# Reshaping a nanobody against a Clostridium recombinase

The starting design is a 112-residue nanobody that sits against a recombinase family protein from Clostridium, possibly a single domain of it. All structures and binding outcomes here are computed, and none has been tested experimentally.

Target sequence: MALIGYARVSKKDQNLDRQVDQLKEYGIPKRNMYVEKYSGTSKDRPMLKKMLEELESNDIVVVVDITRISRSSKDLLGLVDEIKEKGASIKSLKGI

Starting nanobody: EVQLVESGGGLVQAGGSLRLSCVASGITSSNNALAWYRQPPGNERDWVATITVRDTYYADSVKGRFTVSRDNAKNTLYLQMNSLEPEDTATYYCWDLWHNIWGQGTLVTVSS

A model of the two together, with the target as the first chain:
Amino acid sequence: MALIGYARVSKKDQNLDRQVDQLKEYGIPKRNMYVEKYSGTSKDRPMLKKMLEELESNDIVVVVDITRISRSSKDLLGLVDEIKEKGASIKSLKGI
Amino acid sequence: EVQLVESGGGLVQAGGSLRLSCVASGITSSNNALAWYRQPPGNERDWVATITVRDTYYADSVKGRFTVSRDNAKNTLYLQMNSLEPEDTATYYCWDLWHNIWGQGTLVTVSS
């Protein structure tokens, strides 16, 4: 039903701006963006948790690079399963 | 500022085909995602299809029968509907996801 953007940056604001721009160019409006900034010391992902809480059936979660949103293959599989359990799907812009 | 006008609805027999159009007018500087929704009589509005700059997405109920496309030169969104079923009877709406703007709708009636 909605295009949902998730962007995660552990470095410069320029890297975050580029991911957000790529998601906007794909078609995701700014109001549907969930943006994670790290201080380098926090393991929490409050924007990911908020996104998952608000996720509805038929929503499409779009990320620039799915390999950068998870620290492990197990964590990634858990995320994909949670998205699918809500009736949504995930799309990576890199990998096509 | 942006207006959406759907057309192409009508009466069609089951198994038939119909092509809907949605023409966008006004300021459209960034219109990268457009969608079709439908509202069956007495029911809520259901998602049908979405097109982005490079991808298309379909509800399971219409996969393989419906094709969303667009002509950016004409600012027009299309929905090609094939193998129509009575359950496809609805008012069809286009939606500009970027501007959060809806069209007026066009009625499609599929008879047996």
């Amino acid at each position: 039903m909605a295009l949902i953007g998730y962007a995660r940056v552990s470095k410069k604001d320029q890297n975050l701006d580029r991911q957000v721009d790529q998601l906007k160019e794909y078609g995701i409006p700014k109001r549907n963006m969930y943006v994670e900034k790290y201080s380098g010391t926090s393991k929490d992902r409050p924007m990911l948790k908020k996104m998952l809480e608000e996720l509805e059936s038929n929503d499409i979660v779009v990320v620039v690079d799915i390999t950068r949103i998870s620290r492990s293959s197990k964590d990634l599989l858990g995320l994909v399963d949670e998205i699918k359990e809500k009736g949504a799907s995930i799309k990576s812009l890199k990998g096509i | 500022e942006v207006q959406l006008v759907e057309s192409g609805g009508g009466l069609v027999q089951a198994g038939g085909s119909l092509r809907l159009s949605c023409v966008a007018s006004g300021i459209t500087s960034s219109n990268n995602a457009l969608a079709w929704y439908r509202q069956p009589p007495g029911n809520e509005r259901d998602w049908v299809a979405t097109i982005t700059v490079r991808d298309t997405y379909y509800a399971d109920s219409v996969k393989g029968r419906f094709t969303v496309s667009r002509d950016n030169a004409k600012n027009t969104l299309y929905l090609q509907m094939n193998s129509l079923e009575p359950e496809d009877t609805a008012t069809y709406y286009c939606w500009d996801l970027w501007h959060n703007i809806w069209g007026q709708g066009t009625l499609v009636t599929v008879s047996s």

Numbering is sequential along each chain, not by an antibody scheme. The nanobody's CDR2 gathers around target Y26, with D55 and Y57 hydrogen-bonding to it and D55 also forming a salt bridge to target K91. CDR1 meets the target helix at K24 and E25, CDR3 reaches the loop from I28 to R31, and framework residues Y37 and W47 meet target M1.

Each round makes replacements in the parent sequence, the best design so far.

## Round 1: N32→D/V53→T

Is N32→D/V53→T bad news for binding?

Prediction: Neither good nor bad, so the parent sequence stays.

In CDR1, N32 hydrogen-bonds to the backbone of target K24 and E25, whereas aspartate keeps no lasting contact. In CDR2, T53 retains valine's contacts with target Y26 and adds a hydrogen bond to the target E25 backbone. Loss and gain may cancel.

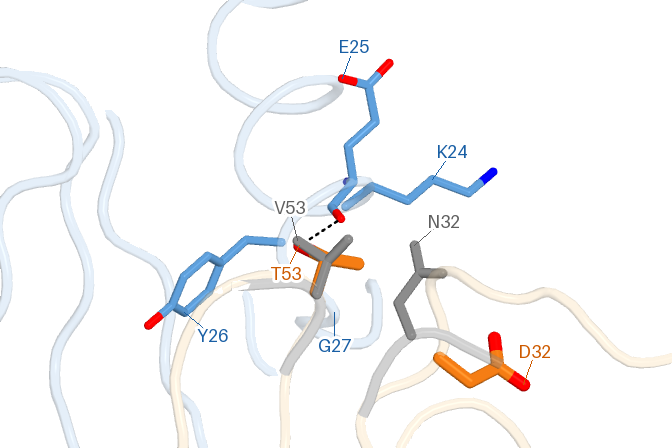
N32→D/V53→T near target K24, E25 and Y26, with old side chains gray, new ones orange and target residues blue. Dashes in these pictures mark polar contacts in a single prediction; the text counts only contacts that most of the models share.

## Round 2: Y57→K

Suppose we introduce Y57→K. What happens to binding?

Prediction: It decreases sharply.

Y57 in CDR2 hydrogen-bonds to target Y26 and rests against target I60. The lysine variant cannot be placed reliably. A flexible, positive side chain probably makes a poor substitute for a ring beside greasy I60 and positive K91.

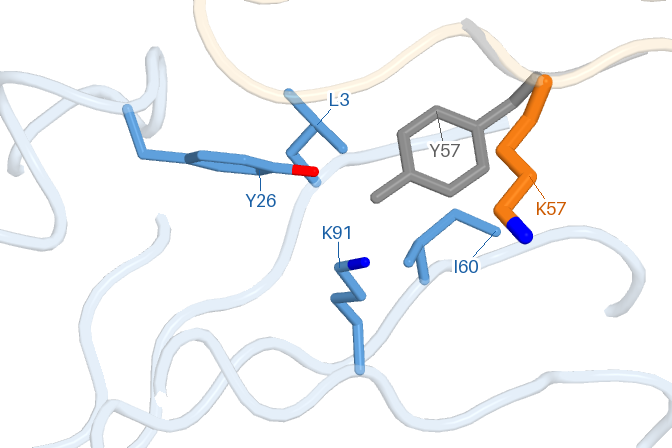
Y57→K laid onto the parent's pose, with target L3, Y26, I60 and K91.

## Round 3: T50→D/Y57→F

In which direction does T50→D/Y57→F move binding?

Prediction: Steeply downward.

T50 in CDR2 only grazes target L3, and no dependable pose emerges for the variant. Aspartate may put a charge in hydrophobic surroundings, while phenylalanine removes the hydroxyl available to target Y26. This round cannot separate the two effects.

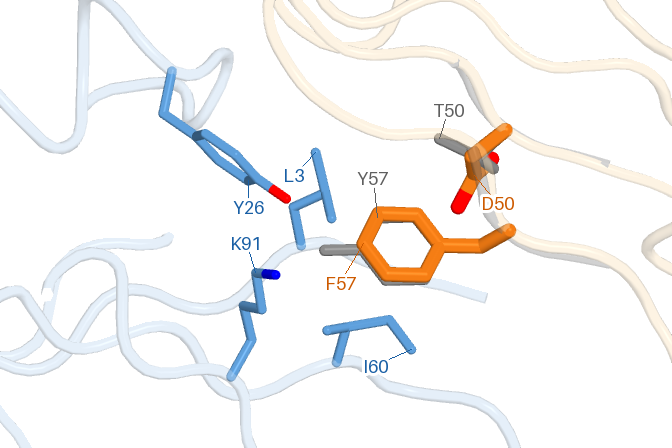
T50→D/Y57→F laid onto the parent's pose, with target L3, Y26, I60 and K91.

## Round 4: N32→D

Does N32→D alone cost us any binding?

Prediction: Yes, binding is lost, and the pose becomes uncertain.

Asparagine can donate hydrogen bonds to the backbone at target K24 and E25, but aspartate's side chain cannot, and E25 may repel its charge. This suggests that T53 compensated in round 1.

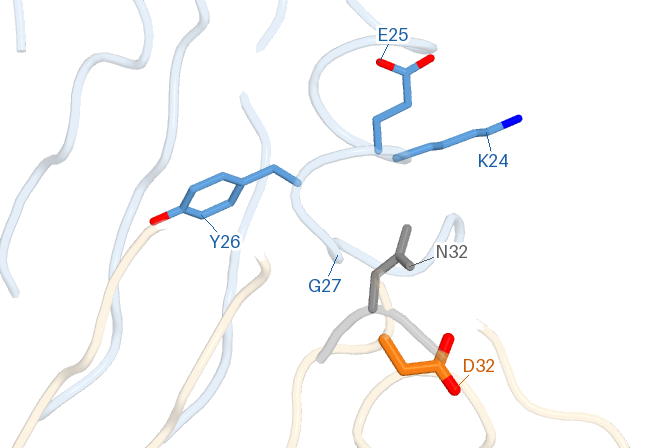
N32→D beside target K24, E25, Y26 and G27.

## Round 5: V53→R/R54→E

Where does V53→R/R54→E stand relative to the parent sequence?

Prediction: About level, and it is not kept.

R53 trades valine's contacts with target Y26 for a salt bridge to target E25. E54 gives up arginine's contacts with target Y26 and L93 but removes a positive charge near target K91. Better charge matching may offset the lost packing.

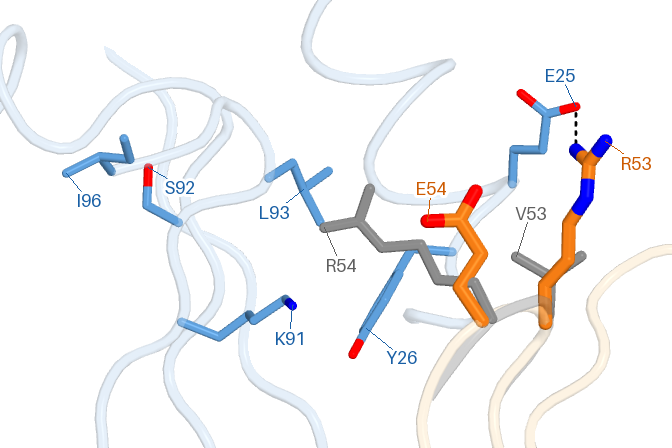
V53→R/R54→E with target E25, Y26, K91 and L93.

## Round 6: V53→W/L97→D

Is V53→W/L97→D bad news for binding?

Prediction: No, it is good news, and this becomes the parent sequence.

W53 still leans on target Y26, but its hydrogen bond now goes to the backbone of target E25. In CDR3, D97 exchanges leucine's packing against target L3 for contact with P29, keeps its backbone hydrogen bond to target R31 and adds a salt bridge there.

Elsewhere, binder A33 leaves target G27, T52 leaves target L3, and W98 loses its hydrogen bond to target R31. The new charge pair plausibly helps, though neither replacement is tested alone.

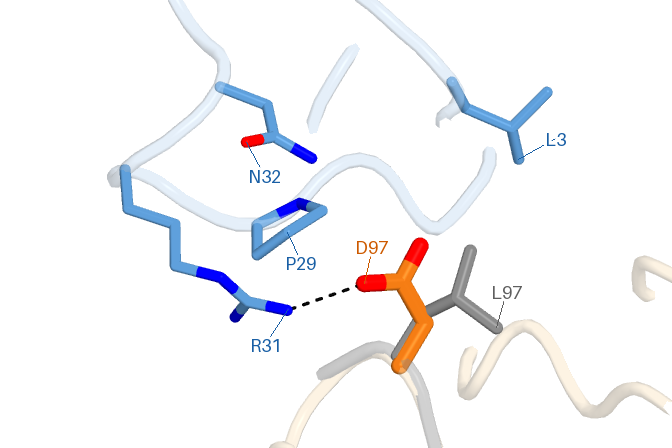
L97→D with target L3, P29, R31 and N32.

## Round 7: N31→R

Suppose we introduce N31→R. What happens to binding?

Prediction: It drops steeply.

N31 in CDR1 lies against target E25. Arginine could in principle pair with that glutamate, yet the variant finds no reliable placement. Its bulk or the nearby target K24 may interfere, but the contacts do not settle this.

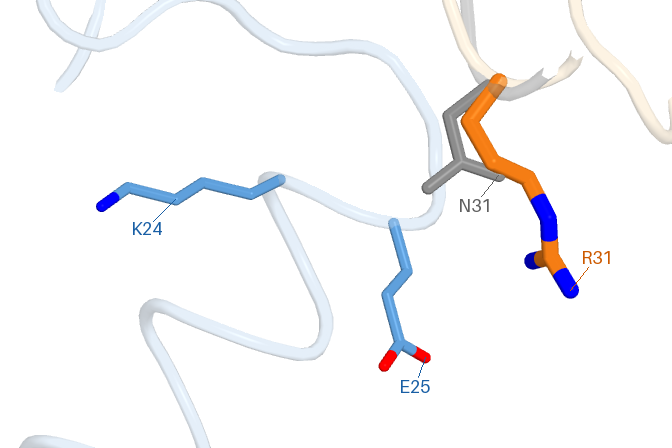
N31→R beside target K24 and E25.

## Round 8: T52→S/Y57→F

In which direction does T52→S/Y57→F move binding?

Prediction: Far downward.

In the current parent, T52 in CDR2 presses on target Y26, while Y57 hydrogen-bonds to Y26 and touches target M1, I60 and K91. The variant's position is unresolved. Removing a methyl and a hydroxyl together may leave Y26 too loosely held.

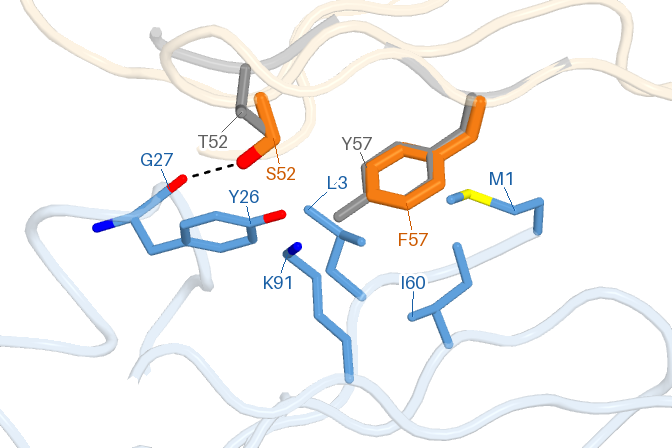
T52→S/Y57→F with target M1, Y26, I60 and K91.

## Round 9: N31→R/W98→L

Does N31→R/W98→L cost us any binding?

Prediction: Yes, a great deal.

W98 in CDR3 spreads across target K24, G27, I28 and P29, a surface leucine is probably too small to cover. No trustworthy pose results, but N31→R does that by itself, so leucine's share is unclear.

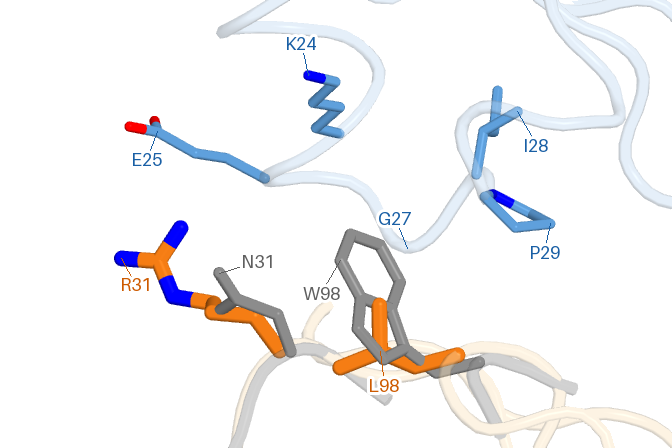
N31→R/W98→L with target K24, E25, I28 and P29.

## Round 10: W53→A/Y57→F

Where does W53→A/Y57→F stand relative to the parent sequence?

Prediction: Behind it.

A53 still touches target Y26, and its hydrogen bond shifts from the E25 backbone to that of Y26. F57 retains only target I60. Binder A33 and T52 regain their earlier contacts, while W47 leaves target N58. Reduced packing may explain the decline, with either replacement contributing.

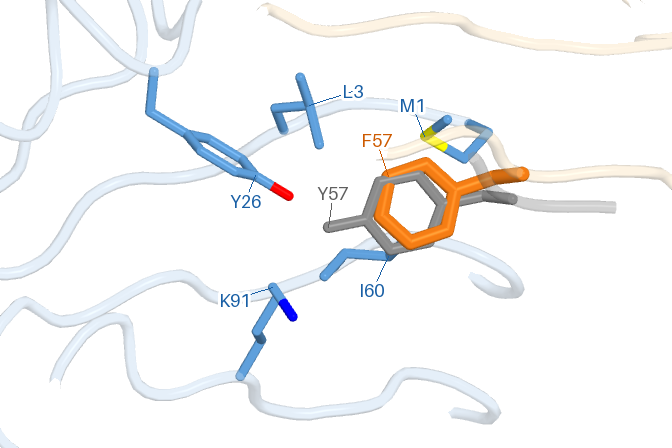
Y57→F with target M1, Y26, I60 and K91.

## Round 11: Y57→F/N100→E

Is Y57→F/N100→E bad news for binding?

Prediction: No, it is good news, and both replacements enter the parent sequence.

F57 loses the hydrogen bond to target Y26 but stays against M1, I60 and K91. In CDR3, E100 keeps asparagine's contact with target R31 and adds a salt bridge. Binder R54 also gains contacts with target L93, and D55 with target K91.

The hydroxyl at 57 is therefore dispensable here. A second acid at target R31 may drive the gain, although no variant isolates it.

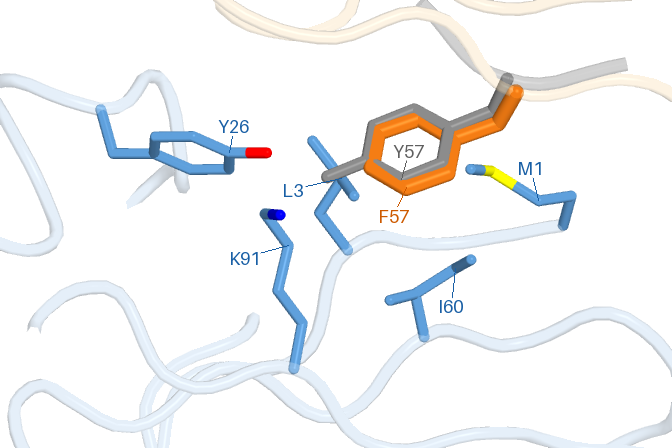
Y57→F with target M1, L3, Y26, I60 and K91.

## Round 12: T52→K/D55→N

Suppose we introduce T52→K/D55→N. What happens to binding?

Prediction: It decreases greatly.

Both parent residues touch target Y26, and D55 pairs with target K91. Asparagine cannot form that salt bridge, and lysine may crowd Y26. Either could explain why the variant has no convincing pose.

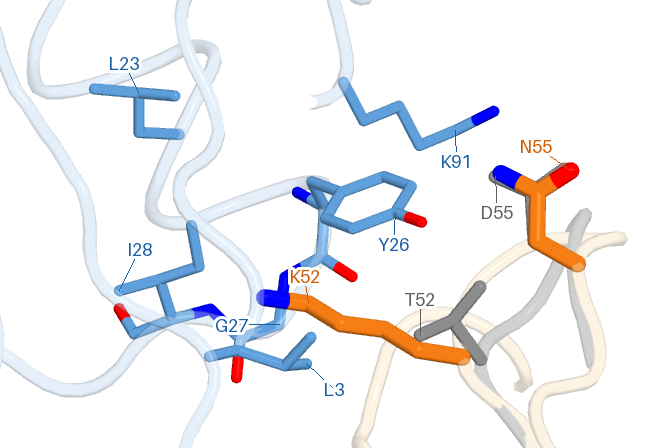
T52→K/D55→N laid onto the parent's pose, with target L3, Y26, I28 and K91.

## Round 13: R54→L/E100→Y

In which direction does R54→L/E100→Y move binding?

Prediction: Sharply downward, with no dependable pose.

Leucine's side chain cannot replace R54's hydrogen bond to the target L93 backbone, and tyrosine cannot replace E100's salt bridge to target R31. Since round 5 tolerates losing R54, the missing acid is the likelier cause, though this remains an inference.

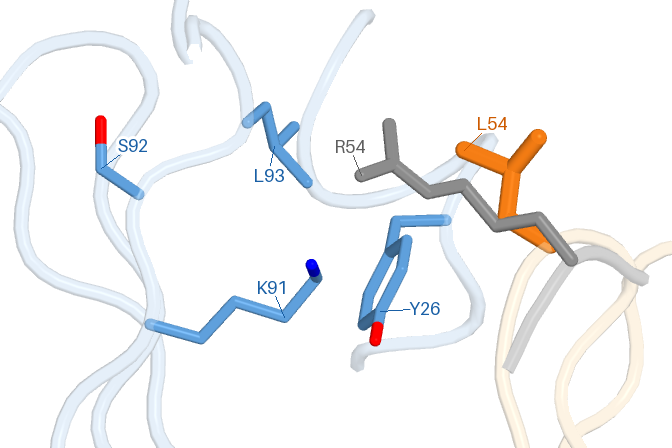
R54→L with target Y26, K91, S92 and L93.

## Round 14: T52→V

Does T52→V cost us any binding?

Prediction: No, it gains binding and becomes the parent sequence.

Valine swaps threonine's hydroxyl for a methyl and touches target L3 as well as Y26. Binder W53 adds a hydrogen bond to the Y26 backbone. R54 loses its contact with target Y26 and its hydrogen bond to L93, but also moves away from positive K91.

The site appears to suit a compact hydrophobic residue, consistent with the setbacks involving serine and lysine.

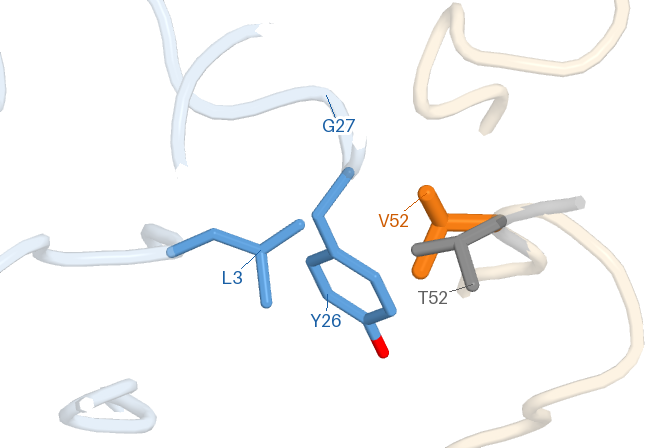
T52→V with target L3, Y26 and G27.

## Round 15: N31→R

Where does N31→R stand relative to this parent sequence?

Prediction: Behind it.

Asparagine and arginine alike only skim target K24 through G27, and no salt bridge forms with E25. The contacts do not explain the decline.

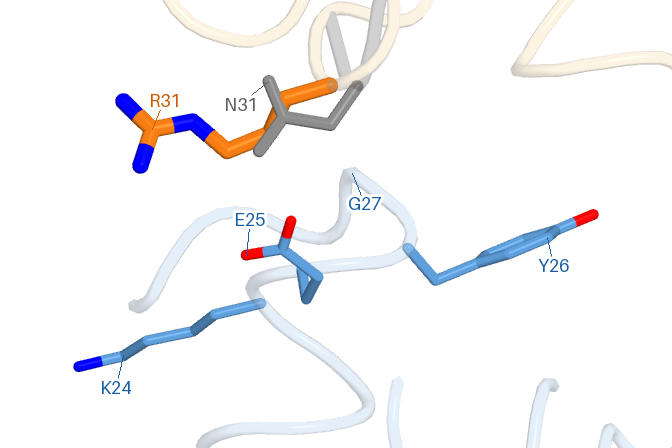
N31→R with target K24, E25, Y26 and G27.

## Round 16: N31→R/W98→L

Is N31→R/W98→L bad news for this parent's binding?

Prediction: Yes, very bad news.

Binder R31 now lies against target E25, but L98 abandons tryptophan's contacts with target K24, G27, I28 and P29 and merely brushes target R31. The drop exceeds that for N31→R alone, suggesting that the broad ring matters.

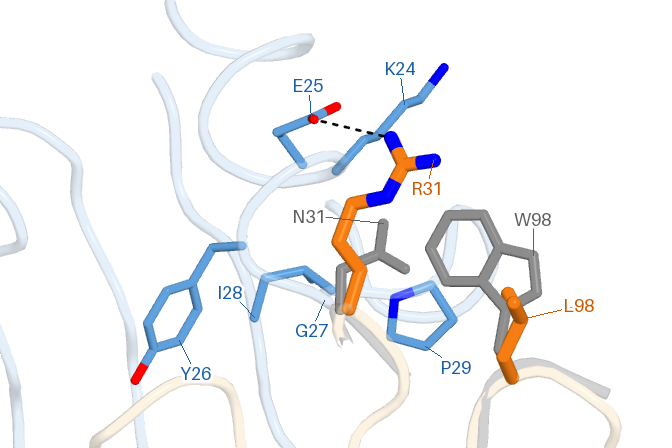
N31→R/W98→L with target K24, E25, G27, I28 and P29.

## What this target wants

The best design comes from round 14 and carries T52→V/V53→W/Y57→F/L97→D/N100→E. Its predicted binding is far better than the start's, with moderate confidence in the interface.

Final nanobody: EVQLVESGGGLVQAGGSLRLSCVASGITSSNNALAWYRQPPGNERDWVATIVWRDTFYADSVKGRFTVSRDNAKNTLYLQMNSLEPEDTATYYCWDDWHEIWGQGTLVTVSS

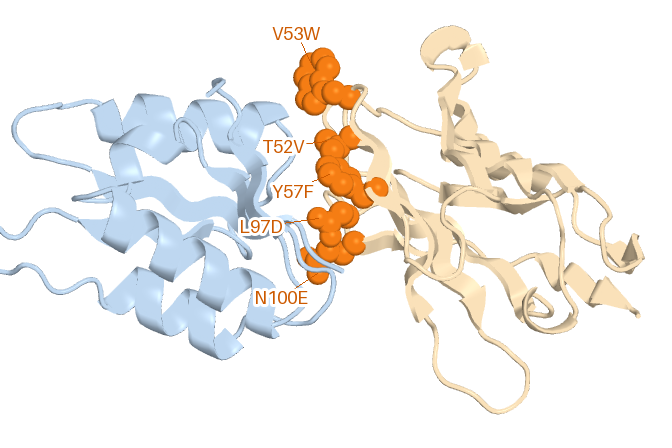
The final complex, with the target pale blue, the nanobody pale orange and side chains that differ from the start as orange spheres.

The predictions favor a CDR2 that encloses target Y26: compact, hydrophobic V52 reaching L3, W53 packing and hydrogen-bonding to the backbone, and acidic D55 pairing with K91. They favor a ring at binder position 57, against target M1 and I60, while Y37, W47 and T50 also meet M1.

In CDR3, the favored arrangement is two acids, D97 and E100, at target R31, flanking a broad W98 over K24 and G27 to P29. Among the retained replacements, only T52→V is tested alone.

The predictions argue against arginine at binder position 31, aspartate at 32 on its own, lysine at 57 and leucine at 98. On the weaker evidence of paired replacements, they also discourage aspartate at 50, serine or lysine at 52, alanine at 53 and removing the acid at 55 or 100.